# Minibinder variants against a DUF892 family protein

The target was a DUF892 family protein from Bacteroidota.

Target sequence: MDINALRKKELSNLYAIFKQSNNYFNKAAISFLTDKNQLMLTYFIKFSGELQENITLLLNDLSINPGNTKDAIVQEITENLNEIIRMNIQSEVMEIGYLMSVNRLMGYQIANLENLSFFRNGDEKLEALIEATEEFKNIQQSIF

Starting binder sequence: GKEEIRRRVQRVKDNMGSYTKDEALQEMAAAMRAAQDDEEVGKDWQFVASVLAQLEDAYEKRFGEPPERDLLEVFEQN

Backbone model:
């Protein structure tokens, strides 16, 4: 495996991470959260969606087909989010547990975005994603 | 519903040019609360995120900077 093959593999997985995360939130009901935390998660969902679009544009620029790539870690985290809601426990405790799991998901997304720095090139969309990673980290700090 | 929230968002966008920053933040917060509290809309998280995106875009166009922490602080007041 050369560096170009590794880049293709990592970008395909990055796409899967964001697509799976965002598909989960398309179906998620978060109205059980306080109004403030709903707004905070709205910021997260908005930026996560924007990042998915930007990743898609980069894949198109690089002629990368991510195929059926799936990420098992995102799958596990989103299943845990569903389990927290199904526990039907005290809403304050459920809210804390939910936010903790969203924070873990966001941390995983950020770590994978940060790995883009290993792939040297002059592509404008790659540089934009690297720059947007700092913004996403600032959002995480504002939420959590 | 969605059409009511769309009209509310459009009203904020149309009036953005006449707001101070504080007025804009209060109107954006009210619109976000209305969307989150709406029985139909509050279940459609992509729609709520699109509302936020539209409001922030209008704010940034008007004032040259995003509202970010300022909107969260206004929202926290209640």

All structures and outcomes below were predicted by computation, and none was measured experimentally.

## Round 1: F75I

F75, in binder helix 4, rested against target D35, K36 and L39. With isoleucine there, computed binding went down, and the starting design was kept. The variant could not be placed reliably on the target; the smaller side chain may have covered this patch less well in this background.

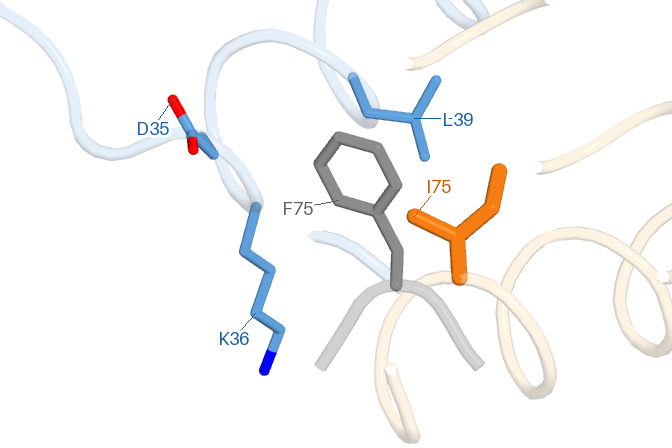
F75I beside target D35, K36 and L39, with the old side chain gray, the new one orange and target residues blue. These views use one predicted model apiece and draw its polar contacts as dashes; the text goes by what most predictions agree on, which may be fewer bonds.

## Round 2: E56K

In binder helix 3, E56 lay against target Y43, hydrogen-bonded to it and formed a salt bridge with target K46. Reversing its charge gave a predicted loss. No dependable binding geometry emerged, plausibly because lysine would repel K46.

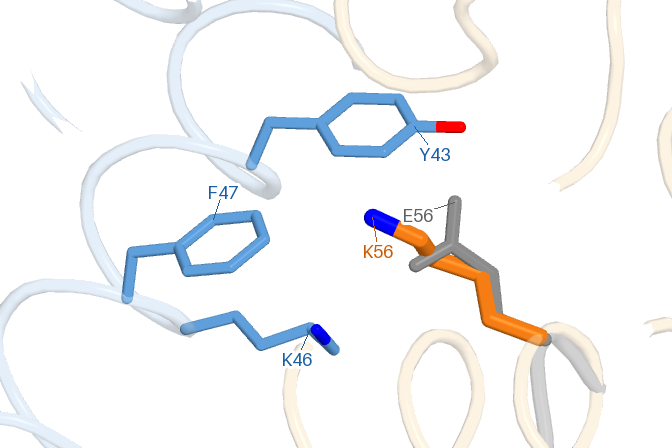
E56K overlaid on the earlier pose, near target Y43, K46 and F47.

## Round 3: M32S, G42S, E68Q and E76W

Binder M32 (helix 2) touched target L39, and loop residue G42 grazed target S31. In helix 4, E68 sat near target E135, and E76 paired with target K36. Computed binding fell when all four were replaced. The complex was uncertain, and no single mutation could be blamed.

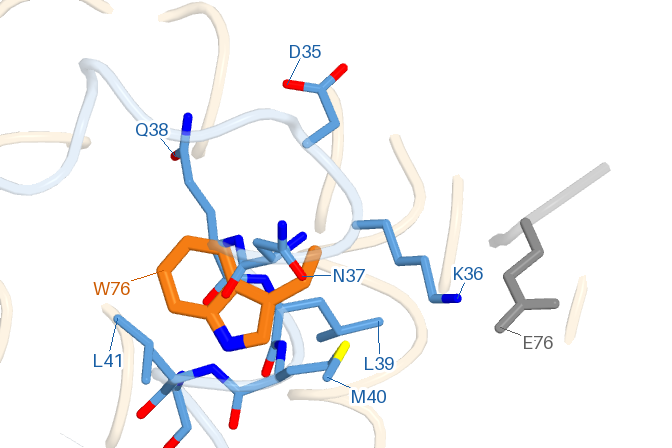
E76W overlaid on the earlier pose, beside target residues D35 through T42.

## Round 4: L71Y

L71, in binder helix 4, only brushed target L39 and Y43. Tyrosine brought a predicted loss. Its contacts could not be established, but the larger ring may have crowded this site.

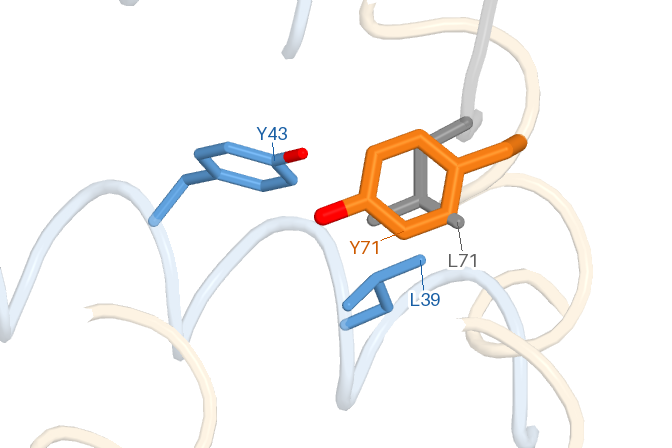
L71Y overlaid on the earlier pose, near target L39 and Y43.

## Round 5: E68T

Binder E68 held its negative charge close to that of target E135. With threonine, computed binding went up sharply, and this variant became the best design so far.

T68 settled against target Y43. Along the same helix, L71 gained contact with target L39, while L72 exchanged target Y43 for K36 and I143. Relief of charge repulsion, together with a compact branched side chain, probably let helix 4 seat better.

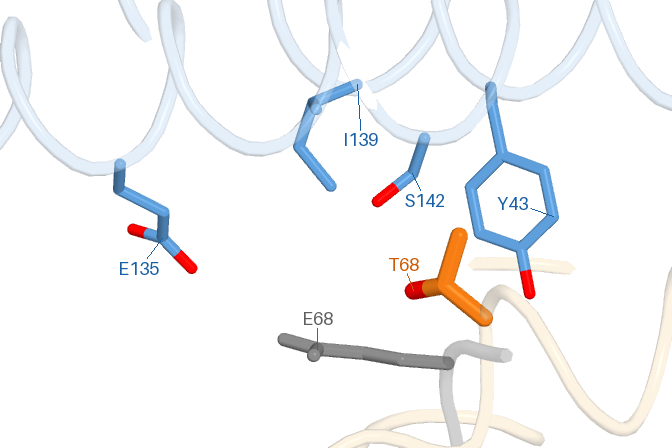
E68T among target Y43, E135, I139 and S142.

## Round 6: L52Y

L52, in binder helix 3, nestled among target L39, T42, Y43 and K46. Tyrosine caused a large predicted loss relative to the E68T design. The binder had no reliable placement, suggesting that this enclosed site could not accommodate a bulky ring with a polar tip.

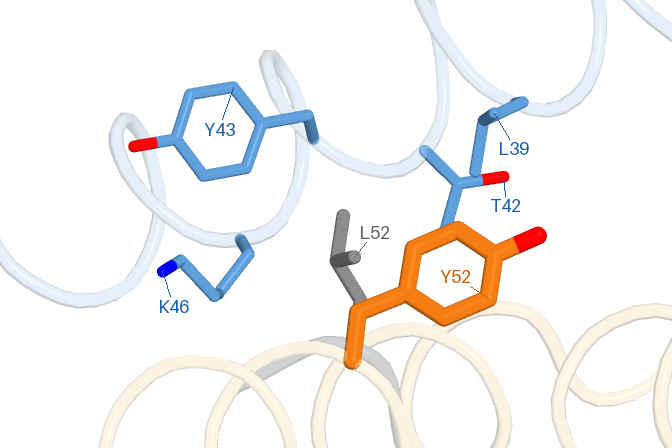
L52Y among target L39, T42, Y43 and K46.

## Round 7: R69Q, L71G, L72F and F75M

All four mutations lay in binder helix 4. R69 hydrogen-bonded to target S142, and L71 touched target L39 and Y43. L72 met target K36, L39, M40 and I143, while F75 covered target D35, K36 and L39. Computed binding dropped steeply. No trustworthy complex was obtained; disrupted hydrophobic packing was a likely cause, although the individual effects could not be separated.

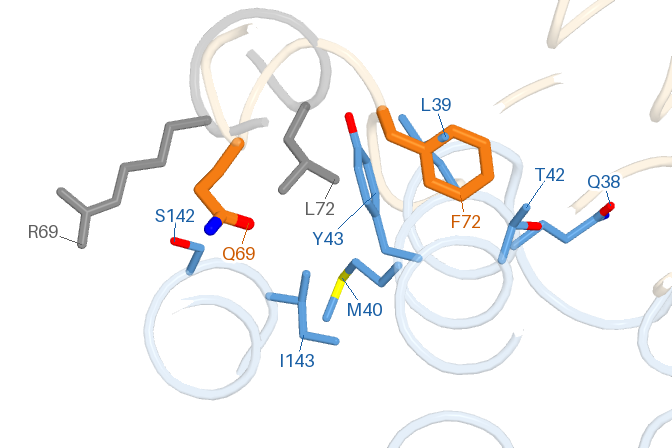
L72F and R69Q overlaid on the earlier pose, near target L39, M40, Y43, S142 and I143.

## Round 8: T68N

Binder T68 leaned on target Y43. Changing it to asparagine produced a large predicted loss and left the interface unresolved. Because both residues are neutral, avoiding a negative charge was apparently not enough, and threonine's branched shape and methyl group probably mattered too.

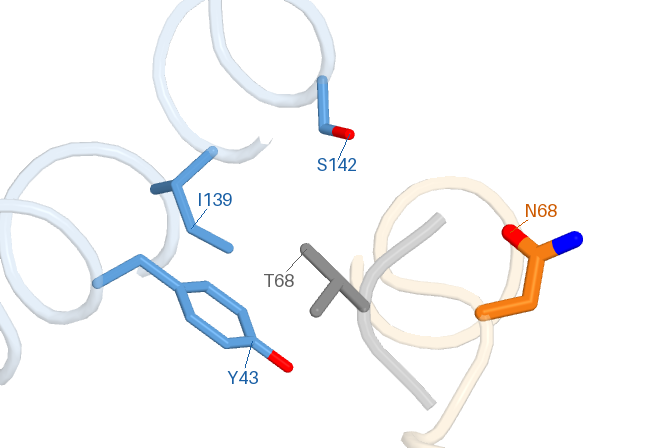
T68N overlaid on the earlier pose, near target Y43, I139 and S142.

## Round 9: E56Y

Tyrosine replaced binder E56, the partner of target Y43 and K46. Computed binding went far down. The new contacts were uncertain, but the missing carboxylate, the added bulk or both could have been responsible.

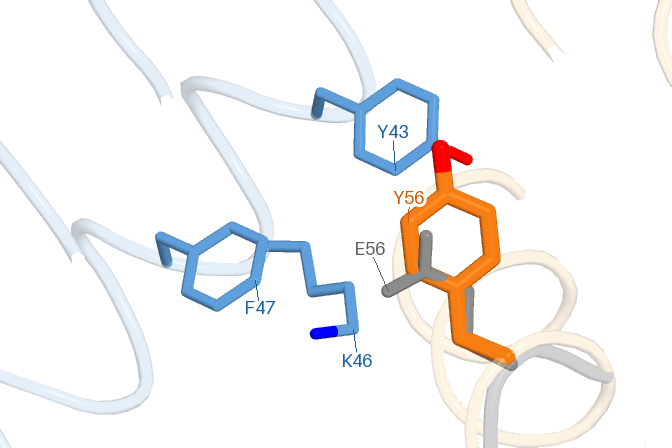
E56Y overlaid on the earlier pose, near target Y43, K46 and F47.

## Round 10: Q46R, A53L, L71A and E76Y

In binder helix 3, Q46 hydrogen-bonded to target N26, and A53 touched target K46. In helix 4, L71 met target L39 and Y43, and E76 paired with target K36. The combination led to a large predicted loss, with no well-defined complex. Lost polar contacts and altered packing may both have contributed.

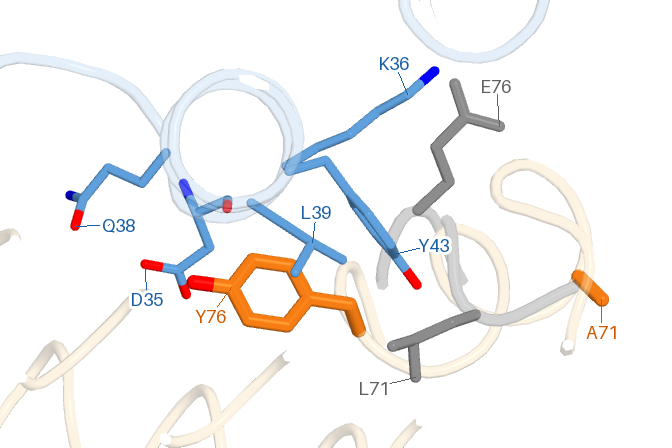
E76Y and L71A overlaid on the earlier pose, near target K36, L39 and Y43.

## Round 11: Q36K

Q36, in binder helix 2, hydrogen-bonded to the target backbone at D35 and L39 and touched target Q38. Lysine left computed binding essentially unchanged and was not retained. It kept the Q38 contact and formed a salt bridge with D35, while binder W45 lost contact with target I45. The new charge pair may have offset the lost interactions.

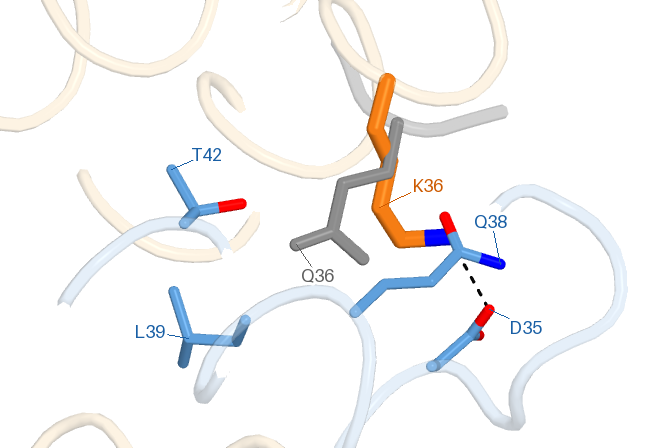
Q36K beside target D35, Q38, L39 and T42.

## Round 12: E56L

Binder E56, still engaging target Y43 and K46, was changed to leucine. The predicted loss was large, and the binder could not be positioned with confidence. Taken with lysine and tyrosine, this result suggested that the site needed an acidic hydrogen-bond acceptor.

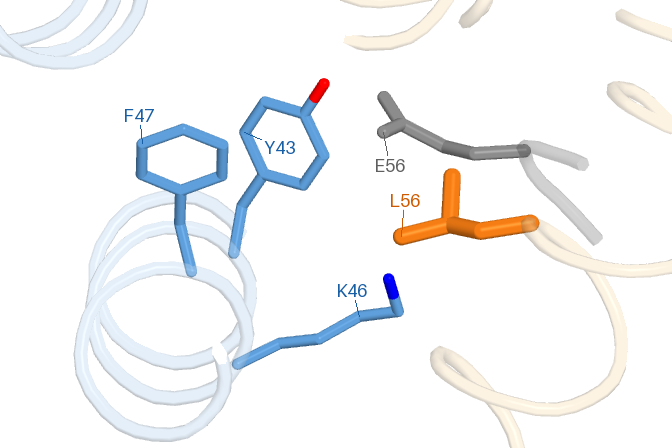
E56L near target Y43, K46 and F47.

## Round 13: E76W

Binder E76 lay along target K36 and formed a salt bridge with it. Computed binding went down with tryptophan as the only mutation. The ring still touched K36, but the charge pair was gone, a likely reason for the decline. Binder L72 and F75 also lost target K36, and L71 lost target L39. New contacts from binder W45 to target T42 and from L72 to target Y43 apparently did not compensate.

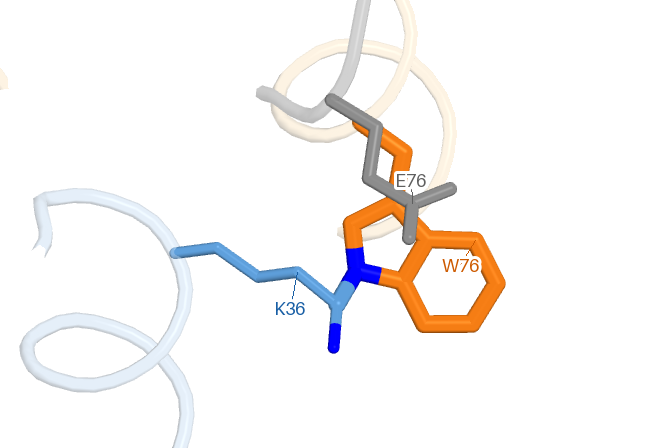
E76W beside target K36.

## Round 14: W45L

W45, in binder helix 3, contacted target I30, Q38 and I45. Leucine delivered a large predicted gain and joined E68T in the best design so far. L45 kept target I30 and I45, gave up Q38 and reached A28. The smaller aliphatic side chain probably fitted this nonpolar patch between loop and helix better than the broad indole ring.

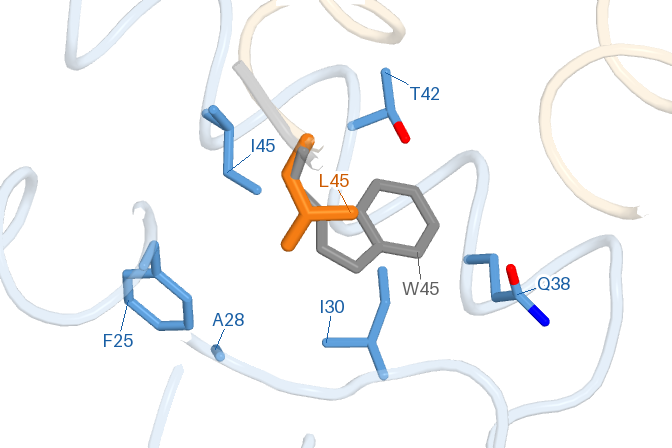
W45L among target F25, A28, I30, Q38, T42 and I45.

## Round 15: E56D, T68V, R69K and F75I

At this stage, binder E56 touched and hydrogen-bonded to target Y43, without its earlier salt bridge. T68 also met Y43, R69 touched target S142, and F75 covered target D35, K36 and L39. Computed binding went up, and all four mutations were carried forward.

Each new residue preserved those contacts. In addition, V68 reached target S142, and binder L71 gained contact with target Y43. Closer packing of helix 4 may have helped, but no mutation could be credited individually. F75I, unfavorable alone in round 1, was either tolerated in this background or outweighed by the others.

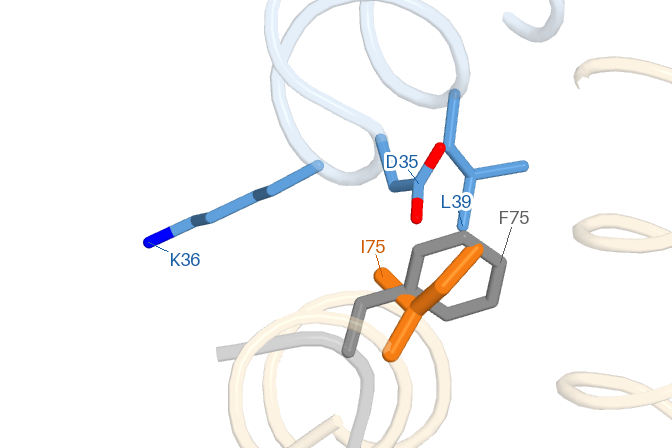
F75I beside target D35, K36 and L39.

## Round 16: K69T

K69, in binder helix 4, rested on target S142. Computed binding held about level with threonine, and lysine was kept. T69 only skimmed S142, suggesting that this contact contributed little.

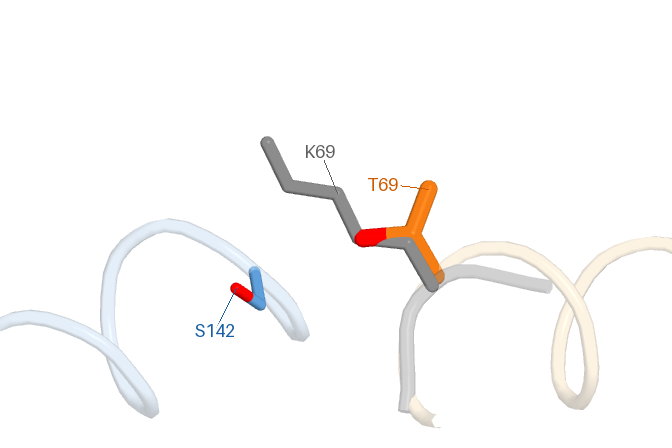
K69T beside target S142.

## Round 17: L52M

Binder L52 remained surrounded by target L39, T42, Y43 and K46. Methionine resulted in a predicted loss. It touched the same four residues, so the local contacts did not explain the outcome. Binder Q36, however, lost its hydrogen bond to the backbone of target L39, perhaps reflecting a small shift in the interface.

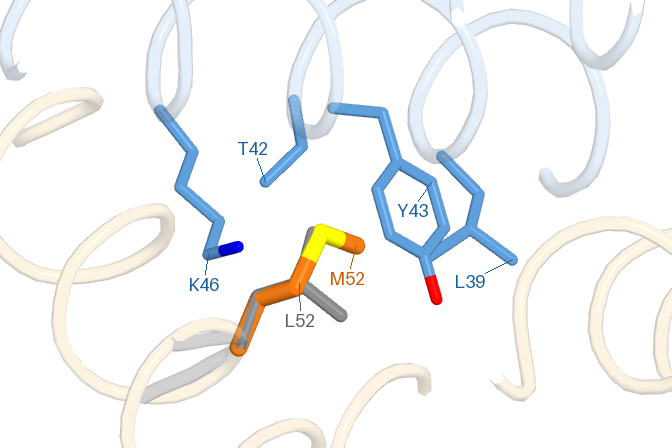
L52M among target L39, T42, Y43 and K46.

## Final design: W45L, E56D, E68V, R69K and F75I

The best design overall came from round 15. It showed a large predicted gain over the start, and its interface was modelled with confidence.

Final binder sequence: GKEEIRRRVQRVKDNMGSYTKDEALQEMAAAMRAAQDDEEVGKDLQFVASVLAQLDDAYEKRFGEPPVKDLLEVIEQN

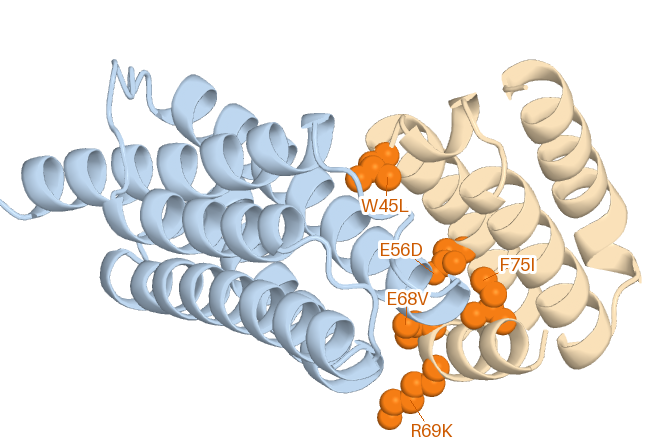
The final complex, with the target pale blue, the binder pale orange and side chains that differ from the start as orange spheres.

## What the target wants from a binder

The predictions favored aliphatic side chains of moderate size on binder helices 3 and 4. Leucine suited position 45, against target A28, I30 and I45, and position 52, among target L39, T42, Y43 and K46. Position 68 favored a small, branched, neutral residue, threonine or valine, beside target Y43. Binder L71, L72 and I75 completed the packing around target L39.

Among polar contacts, the predictions favored an acidic residue at binder position 56, hydrogen-bonded to target Y43, and glutamate at 76, paired with target K36. Binder Q46 kept its hydrogen bond to target N26 but was never varied alone. Positions 36 and 69 were more permissive, accepting glutamine or lysine and lysine or threonine, respectively.

The predictions argued against large aromatic residues at binder positions 45, 52, 71 and 76, methionine at 52, glutamate or asparagine at 68, and removal of the negative charge at 56 or 76.